Q: A tyrosine on one helix of the target, the bacterial UPF0102 protein CAAU_1667, sits where both chains of an antibody Fv meet it.

The target sequence is: MFNKKKLGYLGEEIASRYLINKGYLIIQKNFRTKFGEIDIIARDGRYLVFVEVKLRKSLNLGYPREAVDYYKQQRIRNLANLYLAKKRIKDAFIRFDVVEIMLDENENVKSIYLIQNAFE

The starting Fv is: VH: QVQLVQSGAEVKKPGSSVKVSCKASGGTFKIALVHWVRQAPGQGLEWMGGIITNLNLKDYNQRFKGRVTITADESTSTAYMELSSLRSEDTAVYYCARIDLPLSSYDLEIYWGQGTLVTVSS VL: DIVMTQTPLSLSVTPGQPASISCRSSQSLVVGPDYTYLHWYLQKPGQSPQLLIYFVSDRASGVPDRFSGSGSGTDFTLKISRVEAEDVGVYYCMQEFLQPYTFGQGTKLEIK

In silico complex, binder last:
């Protein structure tokens, strides 16, 4: 049960610090609604960026890396619109990024990939 | 079972620097989040910054305006915090706190060092 | 910066009686119900802080069940159902929601 909270916590701590070190300003973590959640909301220059964090163990990834599927992309777009409406933000430059964190079986970080503008 | 041992107390002059160490022993030294927190005499706790040790991913409380440098040495399982341009207001006990997040554990485990008193006086 | 405000700043309690400490954040720490990065620490006299409650309501290892946490949004509460002598110290709430991470001012608990 608690492993899910710890995995989310670890992924968000790694991703948020990775983004900060890349020059992002973290605005919010865990924007949740009854329709789903956005893991990180940040600013990168003039862009308001909605970030999906993927934390995976490499034992299950002998295959090519997967993109965020169409269904999840649409949910993230809808959640972004809800955020903009809630914060009364108009005329923003919007971007959707992905941070992918790969762990080996010993819980060491194998790789971190930032995919800017991962989908539209 | 994880123990954090910090370097000893220091007396410093204004304008100088101090570097406090925090050595971890026992347990597993995988991904660790190390925070630095200080406490001025009779005051509350103030977060200074932190590092994810294996990744060298750092973040700092901007109130220190670049006076803080946090590093880690994985070969010795030691984290460091250096505070420069010391002022009398920097007199405090400095703590390290380490969070180990193994995937198989159900509990959040956080370990605190014993604290390092830094006294800044002329 | 998220400001964390604790009330009361001190309390004096007869052993065996309950105690309650409030923590309020300057902005919501949560959007949904699942988890919130709000923690409680206890610093006993002459000791380092120790984790008491994490994610609002989860007790740290070895913490007695007389300690409980609750709350959501901006309002959080730590309760001690029956105060014991070893509970003396300063209690801090702490948010890990947005950097810089911040603590409340502390609540000093004393035994009458």
């Amino acid at each position: 049960m608690f492993n899910k909270k710890k995995l989310g916590y670890l992924g968000e701590e790694i991703a948020s610090r990775y983004l900060i070190n890349k020059g992002y300003l973290i605005i919010q973590k865990n924007f949740r609604t009854k329709f789903g959640e956005i893991d990180i909301i940040a600013r990168d220059g003039r862009y308001l960026v909605f970030v999906e964090v993927k934390l995976r163990k490499s034992l299950n990834l002998g295959y090519p890396r997967e993109a965020v599927d169409y269904y999840k992309q649409q949910r993230i777009r809808n959640l972004a619109n809800l955020y903009l409406a809630k914060k009364r933000i108009k005329d923003a430059f919007i971007r959707f990024d992905v941070v992918e964190i790969m762990l080996d079986e010993n819980e060491n970080v194998k790789s971190i990939y930032l995919i800017q503008n991962a989908f539209e | 079972q994880v123990q954090l041992v910090q370097s000893g107390a220091e007396v410093k002059k204004p304008g100088s620097s101090v570097k406090v160490s925090c050595k971890a022993s026992g347990g597993t030294f995988k991904i660790a989040l190390v925070h630095w927190v200080r406490q001025a005499p009779g005051q509350g706790l103030e977060w200074m910054g932190g590092i994810i040790t294996n990744l060298n991913l750092k973040d700092y409380n901007q109130r220190f305006k670049g006076r803080v440098t946090i590093t880690a040495d994985e070969s010795t399982s030691t984290a460091y915090m250096e505070l420069s341009s010391l002022r009398s207001e920097d007199t405090a006990v400095y703590y390290c706190a380490r969070i180990d997040l193994p995937l198989s554990s159900y509990d959040l485990e956080i370990y605190w060092g014993q604290g390092t008193l830094v006294t800044v006086s002329s | 910066d998220i400001v964390m405000t604790q009330t009361p700043l001190s309390l004096s309690v007869t052993p065996g009686q309950p105690a309650s400490i409030s923590c309020r954040s300057s902005q919501s720490l949560v959007v949904g119900p699942d988890y919130t990065y709000l923690h409680w620490y206890l610093q006993k006299p002459g000791q380092s802080p120790q984790l008491l409650i994490y994610f609002v309501s989860d007790r740290a290892s070895g913490v007695p069940d007389r300690f409980s946490g609750s709350g959501s949004g901006t309002d959080f509460t730590l309760k001690i159902s029956r105060v014991e002598a070893e509970d003396v110290g300063v209690y801090y709430c702490m948010q890990e929601f947005l950097q810089p991470y911040t603590f409340g001012q502390g609540t000093k608990l004393e035994i009458k």

How should I read the mutations?

A: Structures and binding effects alike are computed predictions, not measurements. Numbering runs sequentially along each chain, and antibody residues are marked heavy or light. Each variant is compared with the parent, the best design so far.

Q: Does a variant with heavy Ile99Arg and Tyr106Asp plus light Phe97Arg and Tyr101Arg retain less affinity than the parent?

A: Yes, it is predicted to retain far less. In the parent, heavy Ile99 grazes target Tyr9, heavy Tyr106 rests on target Asn3, light Phe97 lies against target Gln28 and Lys29, and light Tyr101 hydrogen-bonds to target Glu13. All become charged, but with no reliable pose, the loss cannot be traced to any one.

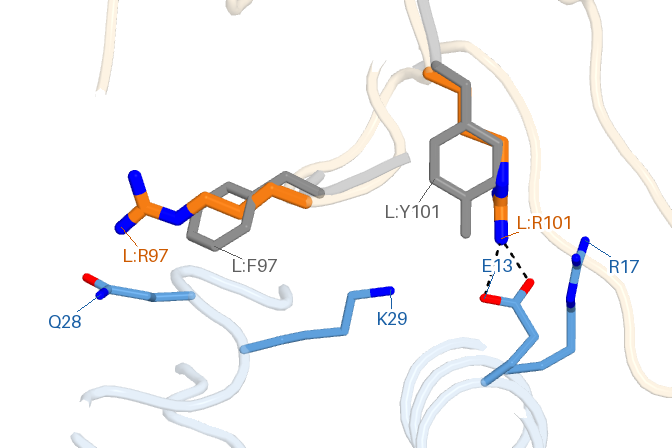
Light Tyr101Arg and Phe97Arg near target Glu13, Arg17, Gln28 and Lys29, with old side chains gray, new ones orange and target residues blue. Dashes in these pictures mark polar contacts in a single prediction; the text counts only contacts that most of the models share.

Q: Is binding worse or better with heavy Ile52Leu?

A: Far worse, by prediction. This CDR-H2 isoleucine fits against target Ile14 and Arg17. Leucine is the same size but branches farther out, so shape may matter here, though there is no dependable structure to confirm it.

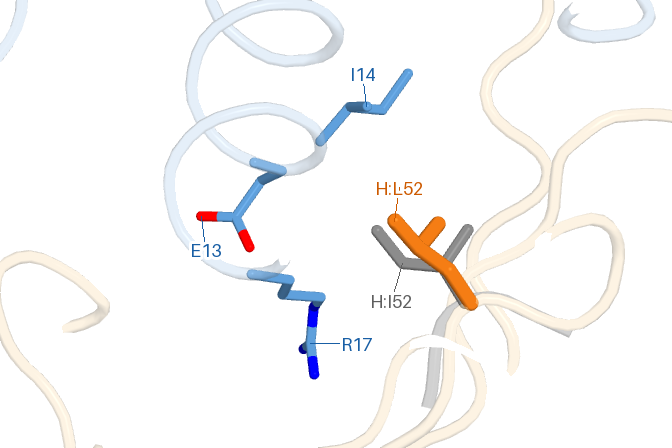
Heavy Ile52Leu beside target Glu13, Ile14 and Arg17.

Q: Tell me if heavy Leu33Trp compromises binding.

A: Yes, predicted binding is severely compromised. The CDR-H1 leucine sits against target Tyr9 and Glu13. Tryptophan may be too bulky for that space, but the variant cannot be placed with confidence.

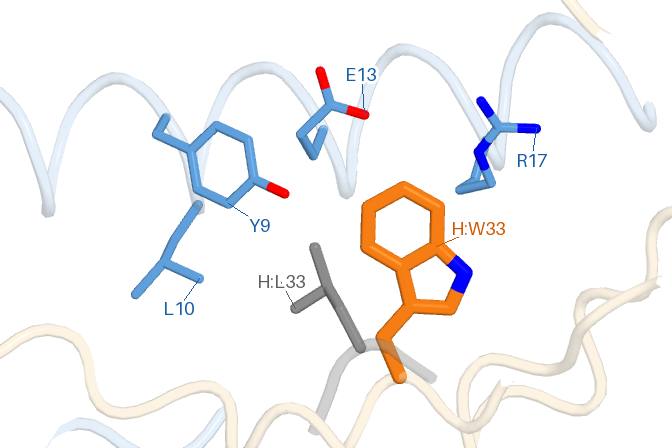
Heavy Leu33Trp with target Tyr9, Leu10, Glu13 and Arg17.

Q: Is it true that light Phe97Tyr would leave binding unaffected?

A: No, binding is expected to rise. The CDR-L3 ring gives up target Gln28 but stays against target Lys29. Its new hydroxyl hydrogen-bonds to that lysine's backbone, and its own backbone also bonds to the lysine. This polar anchoring plausibly outweighs the bond lost between heavy Lys30 and the backbone of target Asn106. The variant becomes the parent.

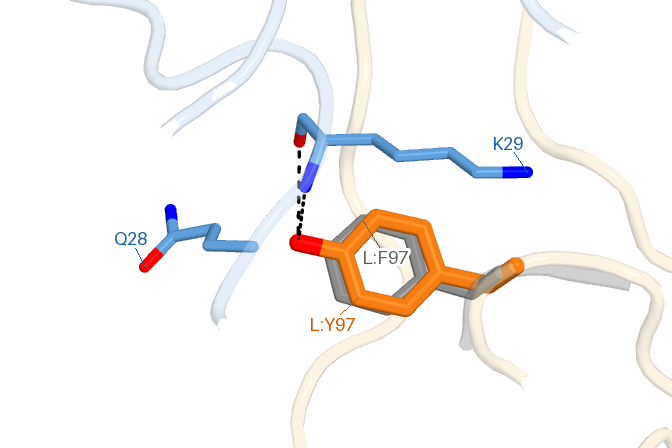
Light Phe97Tyr beside target Gln28 and Lys29.

Q: Relative to this parent, would heavy Tyr106Glu be expected to raise or lower binding?

A: Neither; predicted binding is about the same, so the parent stays. This CDR-H3 position loses its packing against target Met1 and Asn3 but keeps its backbone hydrogen bond to Asn3, suggesting that the ring is dispensable.

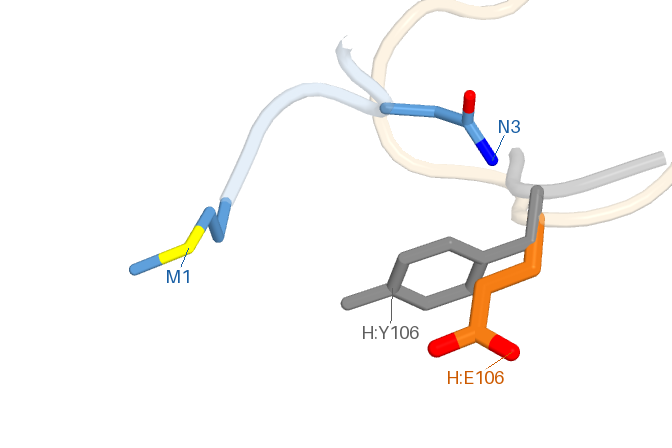
Heavy Tyr106Glu near target Met1 and Asn3.

Q: Does the light Glu96Asp variant retain less affinity than the parent?

A: No, its computed affinity is about equal. Either acid in this CDR-L3 position touches and hydrogen-bonds to target Tyr9. The shorter one avoids the like charge of target Glu13 and adds a backbone bond to target Lys29. Losses elsewhere, including heavy Pro102's backbone bond to target Lys6, may offset that. The parent is unchanged.

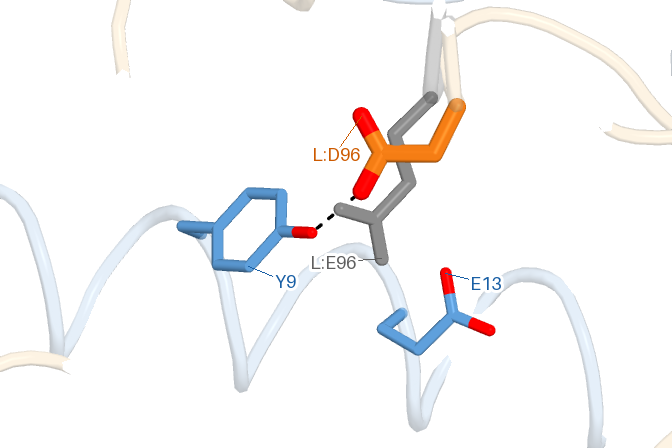
Light Glu96Asp with target Tyr9 and Glu13.

Q: Is binding worse or better with heavy Leu57Ser plus light Gly32Gln, Phe55Asp and Asp58His?

A: Much worse, in the prediction. In the parent, heavy Leu57 meets target Tyr18, light Gly32 skims target Arg32, light Phe55 covers target Lys5 and Tyr9, and light Asp58 forms a salt bridge with that lysine. Removing hydrophobic surface and a charge pair together is probably costly, but no trustworthy pose emerges to show which matters.

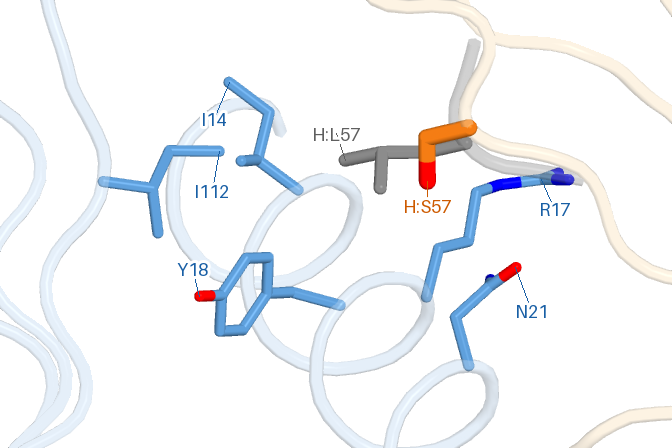
Heavy Leu57Ser, laid onto the parent's pose, near target Ile14, Arg17, Tyr18 and Asn21.

Q: Tell me if light Tyr101Arg alone compromises binding.

A: No, modelled binding is intact, though no better, and the mutation is not kept. In CDR-L3, the hydrogen bond to target Glu13 becomes a salt bridge, but the arginine also approaches positively charged target Arg17. Attraction and repulsion may cancel.

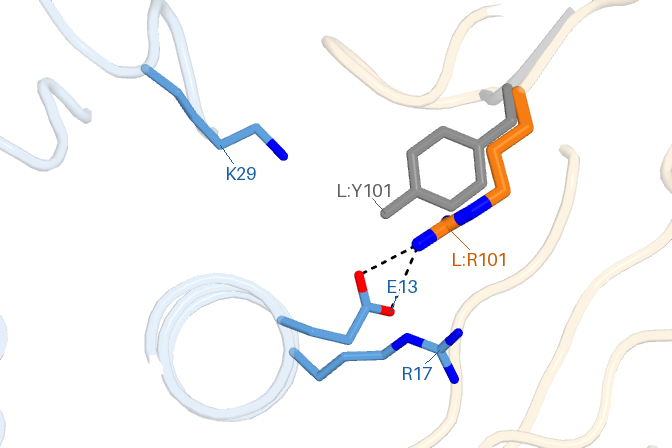
Light Tyr101Arg with target Glu13, Arg17 and Lys29.

Q: Is it true that heavy Leu101Phe and Tyr106Glu with light Val56Ala and Glu96Asp would leave binding unaffected?

A: No, predicted binding rises, and this variant becomes the parent. In CDR-H3, heavy Leu101 reaches only target Leu10, whereas phenylalanine spreads across a hydrophobic patch of target Leu7, Leu10, Ile14, Leu103 and Val109. Heavy Glu106 keeps the backbone bond to target Asn3, light Asp96 again avoids target Glu13, and light position 56 has no stable contact either way. Light Tyr35 also gains a hydrogen bond to target Glu12.

Since the two acidic mutations are each neutral alone, the phenylalanine is the likeliest cause, although no variant isolates it.

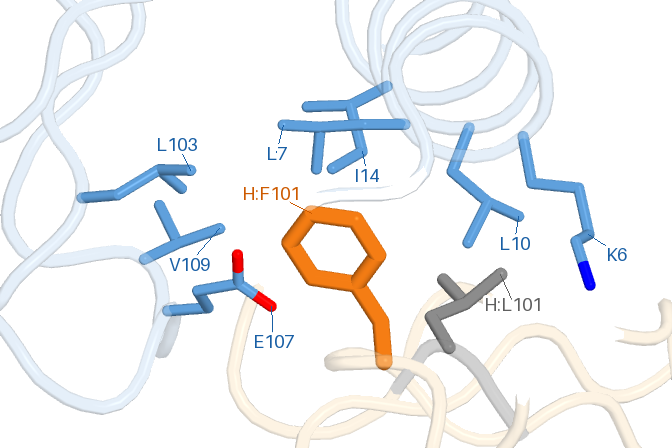
Heavy Leu101Phe among target Leu7, Leu10, Ile14, Leu103 and Val109.

Q: Would heavy Lys30Ser be expected to raise or lower binding relative to the new parent?

A: Neither; the prediction hardly moves, and the parent stands. Neither residue at this CDR-H1 position holds a lasting contact with the target, which probably explains the tolerance.

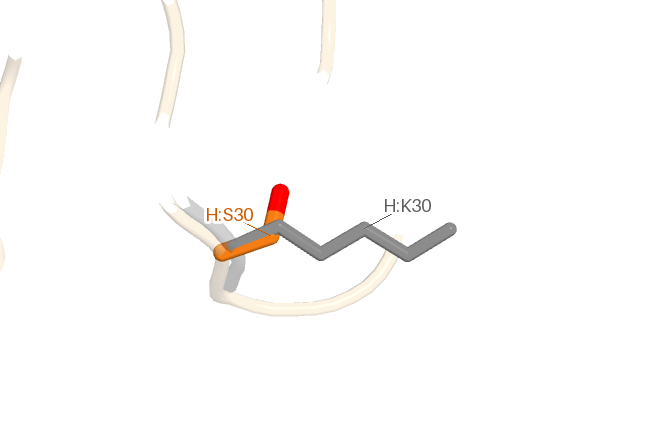
Heavy Lys30Ser, with no target residue close enough to draw.

Q: Does a variant with heavy Leu33His, Ile52Thr and Leu108Glu plus light Gly32Tyr retain less affinity?

A: Yes, it is predicted to retain less. Heavy His33 still meets target Glu13 and adds Ile14, while heavy Thr52 trades packing against target Ile14 and Arg17 for a hydrogen bond to that arginine. Heavy Glu108 loses the leucine's hold on target Lys6 and Tyr9, and light Tyr32 loses the glycine's backbone bond to target Arg32. Reduced nonpolar packing is a plausible cause, but the effects cannot be separated.

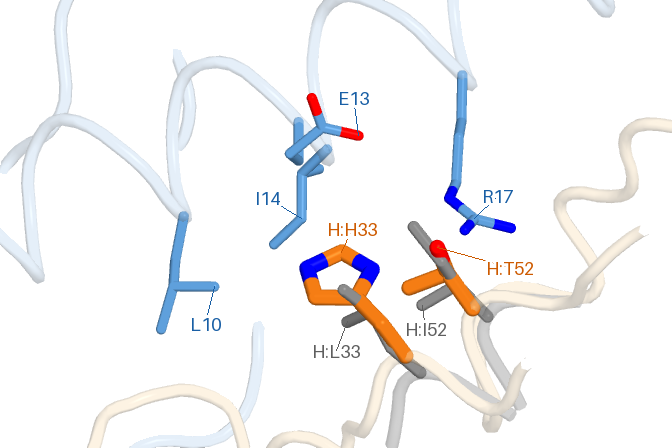
Heavy Leu33His and Ile52Thr near target Leu10, Glu13, Ile14 and Arg17.

Q: Is binding worse or better with heavy Thr53Pro?

A: Neither; computed binding is essentially unchanged, so threonine stays. This CDR-H2 position does not steadily engage the target in either form. Shifts elsewhere may balance out: heavy Ile31 gains target Leu10 and Glu107, for example, while heavy Gly50 loses its backbone bond to target Arg17.

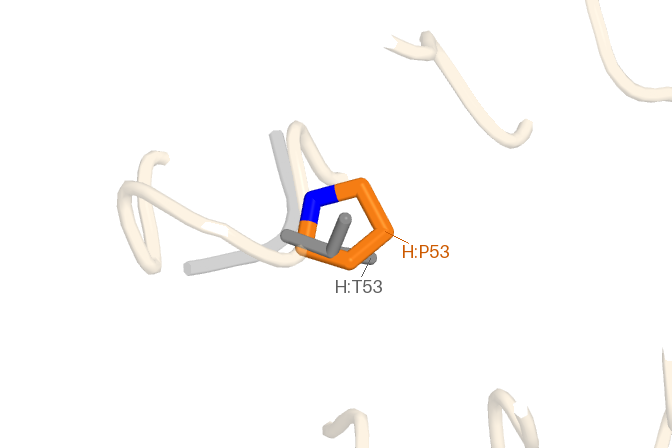
Heavy Thr53Pro, with no target residue near enough to show.

Q: Tell me if heavy Ile51Val compromises binding.

A: No, predicted binding holds level, and the parent is retained. Both side chains only brush target Arg17, so trimming a carbon here in CDR-H2 seems to remove little.

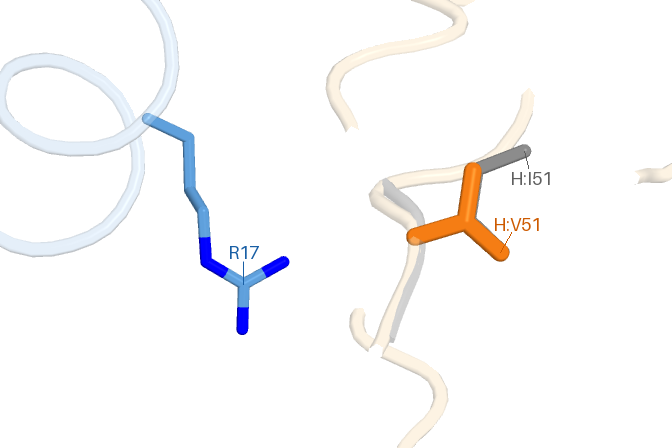
Heavy Ile51Val near target Arg17.

Q: Is it true that light Tyr37Thr would leave binding unaffected?

A: No, binding is expected to drop. The CDR-L1 tyrosine hydrogen-bonds to target Glu12 and Asn30 and lies against Glu12 and Lys29. Threonine only contacts target Tyr9. It too has a hydroxyl, but apparently lacks the reach to make those bonds.

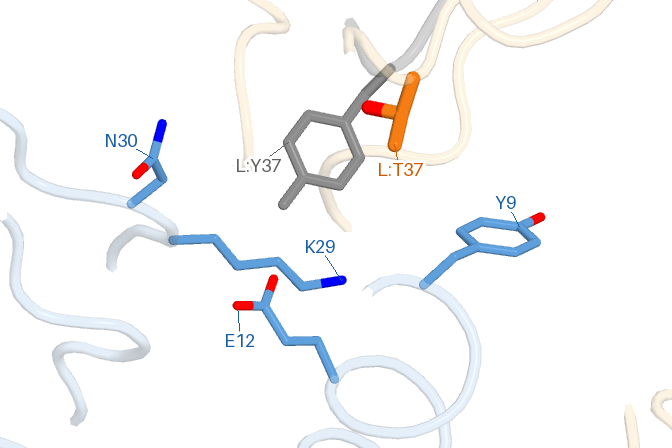
Light Tyr37Thr with target Tyr9, Glu12, Lys29 and Asn30.

Q: Would heavy Leu55Ile, Leu57Phe, Phe101Tyr and Leu108Gly together be expected to raise or lower binding?

A: Lower it sharply, the prediction says. In CDR-H2, heavy Ile55 keeps target Val109 and adds Ile14, while heavy Phe57 keeps target Tyr18 and exchanges Asn21 for Arg17 and Ile112. However, heavy Tyr101 leaves most of the hydrophobic patch, meeting only target Tyr9 and Leu10, and heavy Gly108 has no side chain to press against target Lys6 and Tyr9. The patch may resist burying a hydroxyl, though the glycine or the other mutations could share the blame.

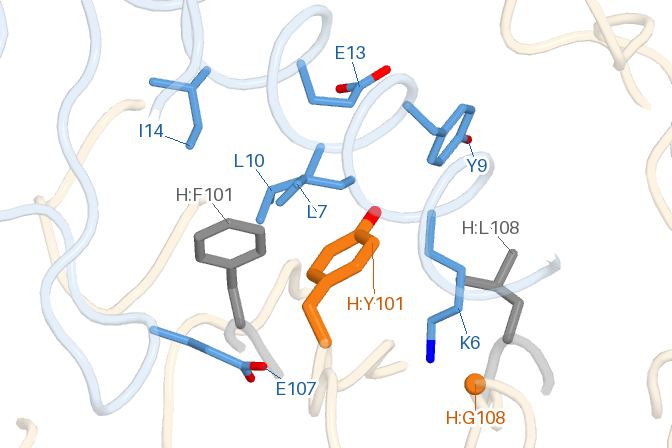
Heavy Phe101Tyr and Leu108Gly near target Lys6, Leu7, Tyr9, Leu10 and Ile14.

Q: Does the light Pro33Gly variant retain less affinity than the parent?

A: No, its predicted affinity is much the same, and it is not adopted. Both residues only skim target Asn30 and Arg32. Their CDR-L1 neighbours, light Val31 and Asp34, gain bonds to that arginine, perhaps balanced by heavy Leu108 losing target Lys6 and Tyr9.

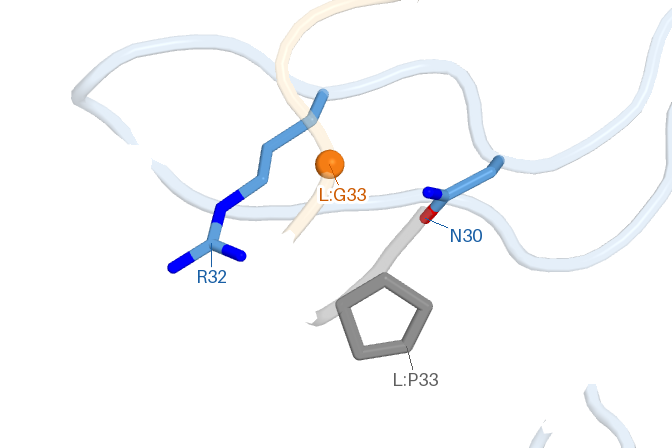
Light Pro33Gly near target Asn30 and Arg32, with the parent laid onto the new pose.

Q: Which design comes out best overall?

A: The one carrying heavy Leu101Phe and Tyr106Glu with light Val56Ala, Glu96Asp and Phe97Tyr. It is predicted to bind far better than the start, with moderate confidence in the modelled interface.

Its sequence is: VH: QVQLVQSGAEVKKPGSSVKVSCKASGGTFKIALVHWVRQAPGQGLEWMGGIITNLNLKDYNQRFKGRVTITADESTSTAYMELSSLRSEDTAVYYCARIDFPLSSEDLEIYWGQGTLVTVSS VL: DIVMTQTPLSLSVTPGQPASISCRSSQSLVVGPDYTYLHWYLQKPGQSPQLLIYFASDRASGVPDRFSGSGSGTDFTLKISRVEAEDVGVYYCMQDYLQPYTFGQGTKLEIK

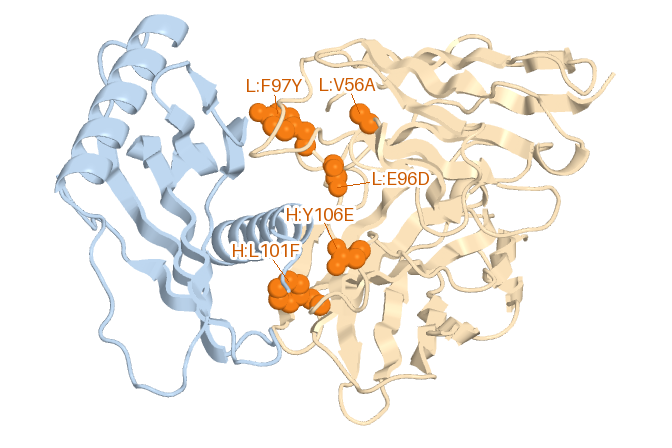
The final complex, with the target pale blue, the antibody pale orange and side chains that differ from the start as orange spheres.

Q: What does this target want from a binder?

A: The predictions favor tyrosines at light 37 and 97, whose hydroxyls reach target Glu12, Asn30 and the Lys29 backbone. Against the helix bearing target Glu13, Ile14 and Arg17, they favor leucine over tryptophan at heavy 33 and isoleucine over leucine at heavy 52.

On evidence from combined mutations only, they also favor phenylalanine at heavy 101 for the hydrophobic patch, nonpolar heavy Leu108 and light Phe55 around target Tyr9, and light Asp58 opposite target Lys5.

There is latitude at heavy 30, 51, 53 and 106 and at light 33, while light 96 accepts either acid and light 101 accepts tyrosine or arginine. The predictions argue against shortening light Tyr37, crowding or reshaping the side chains on that helix, and replacing several packing residues with polar or charged ones at once.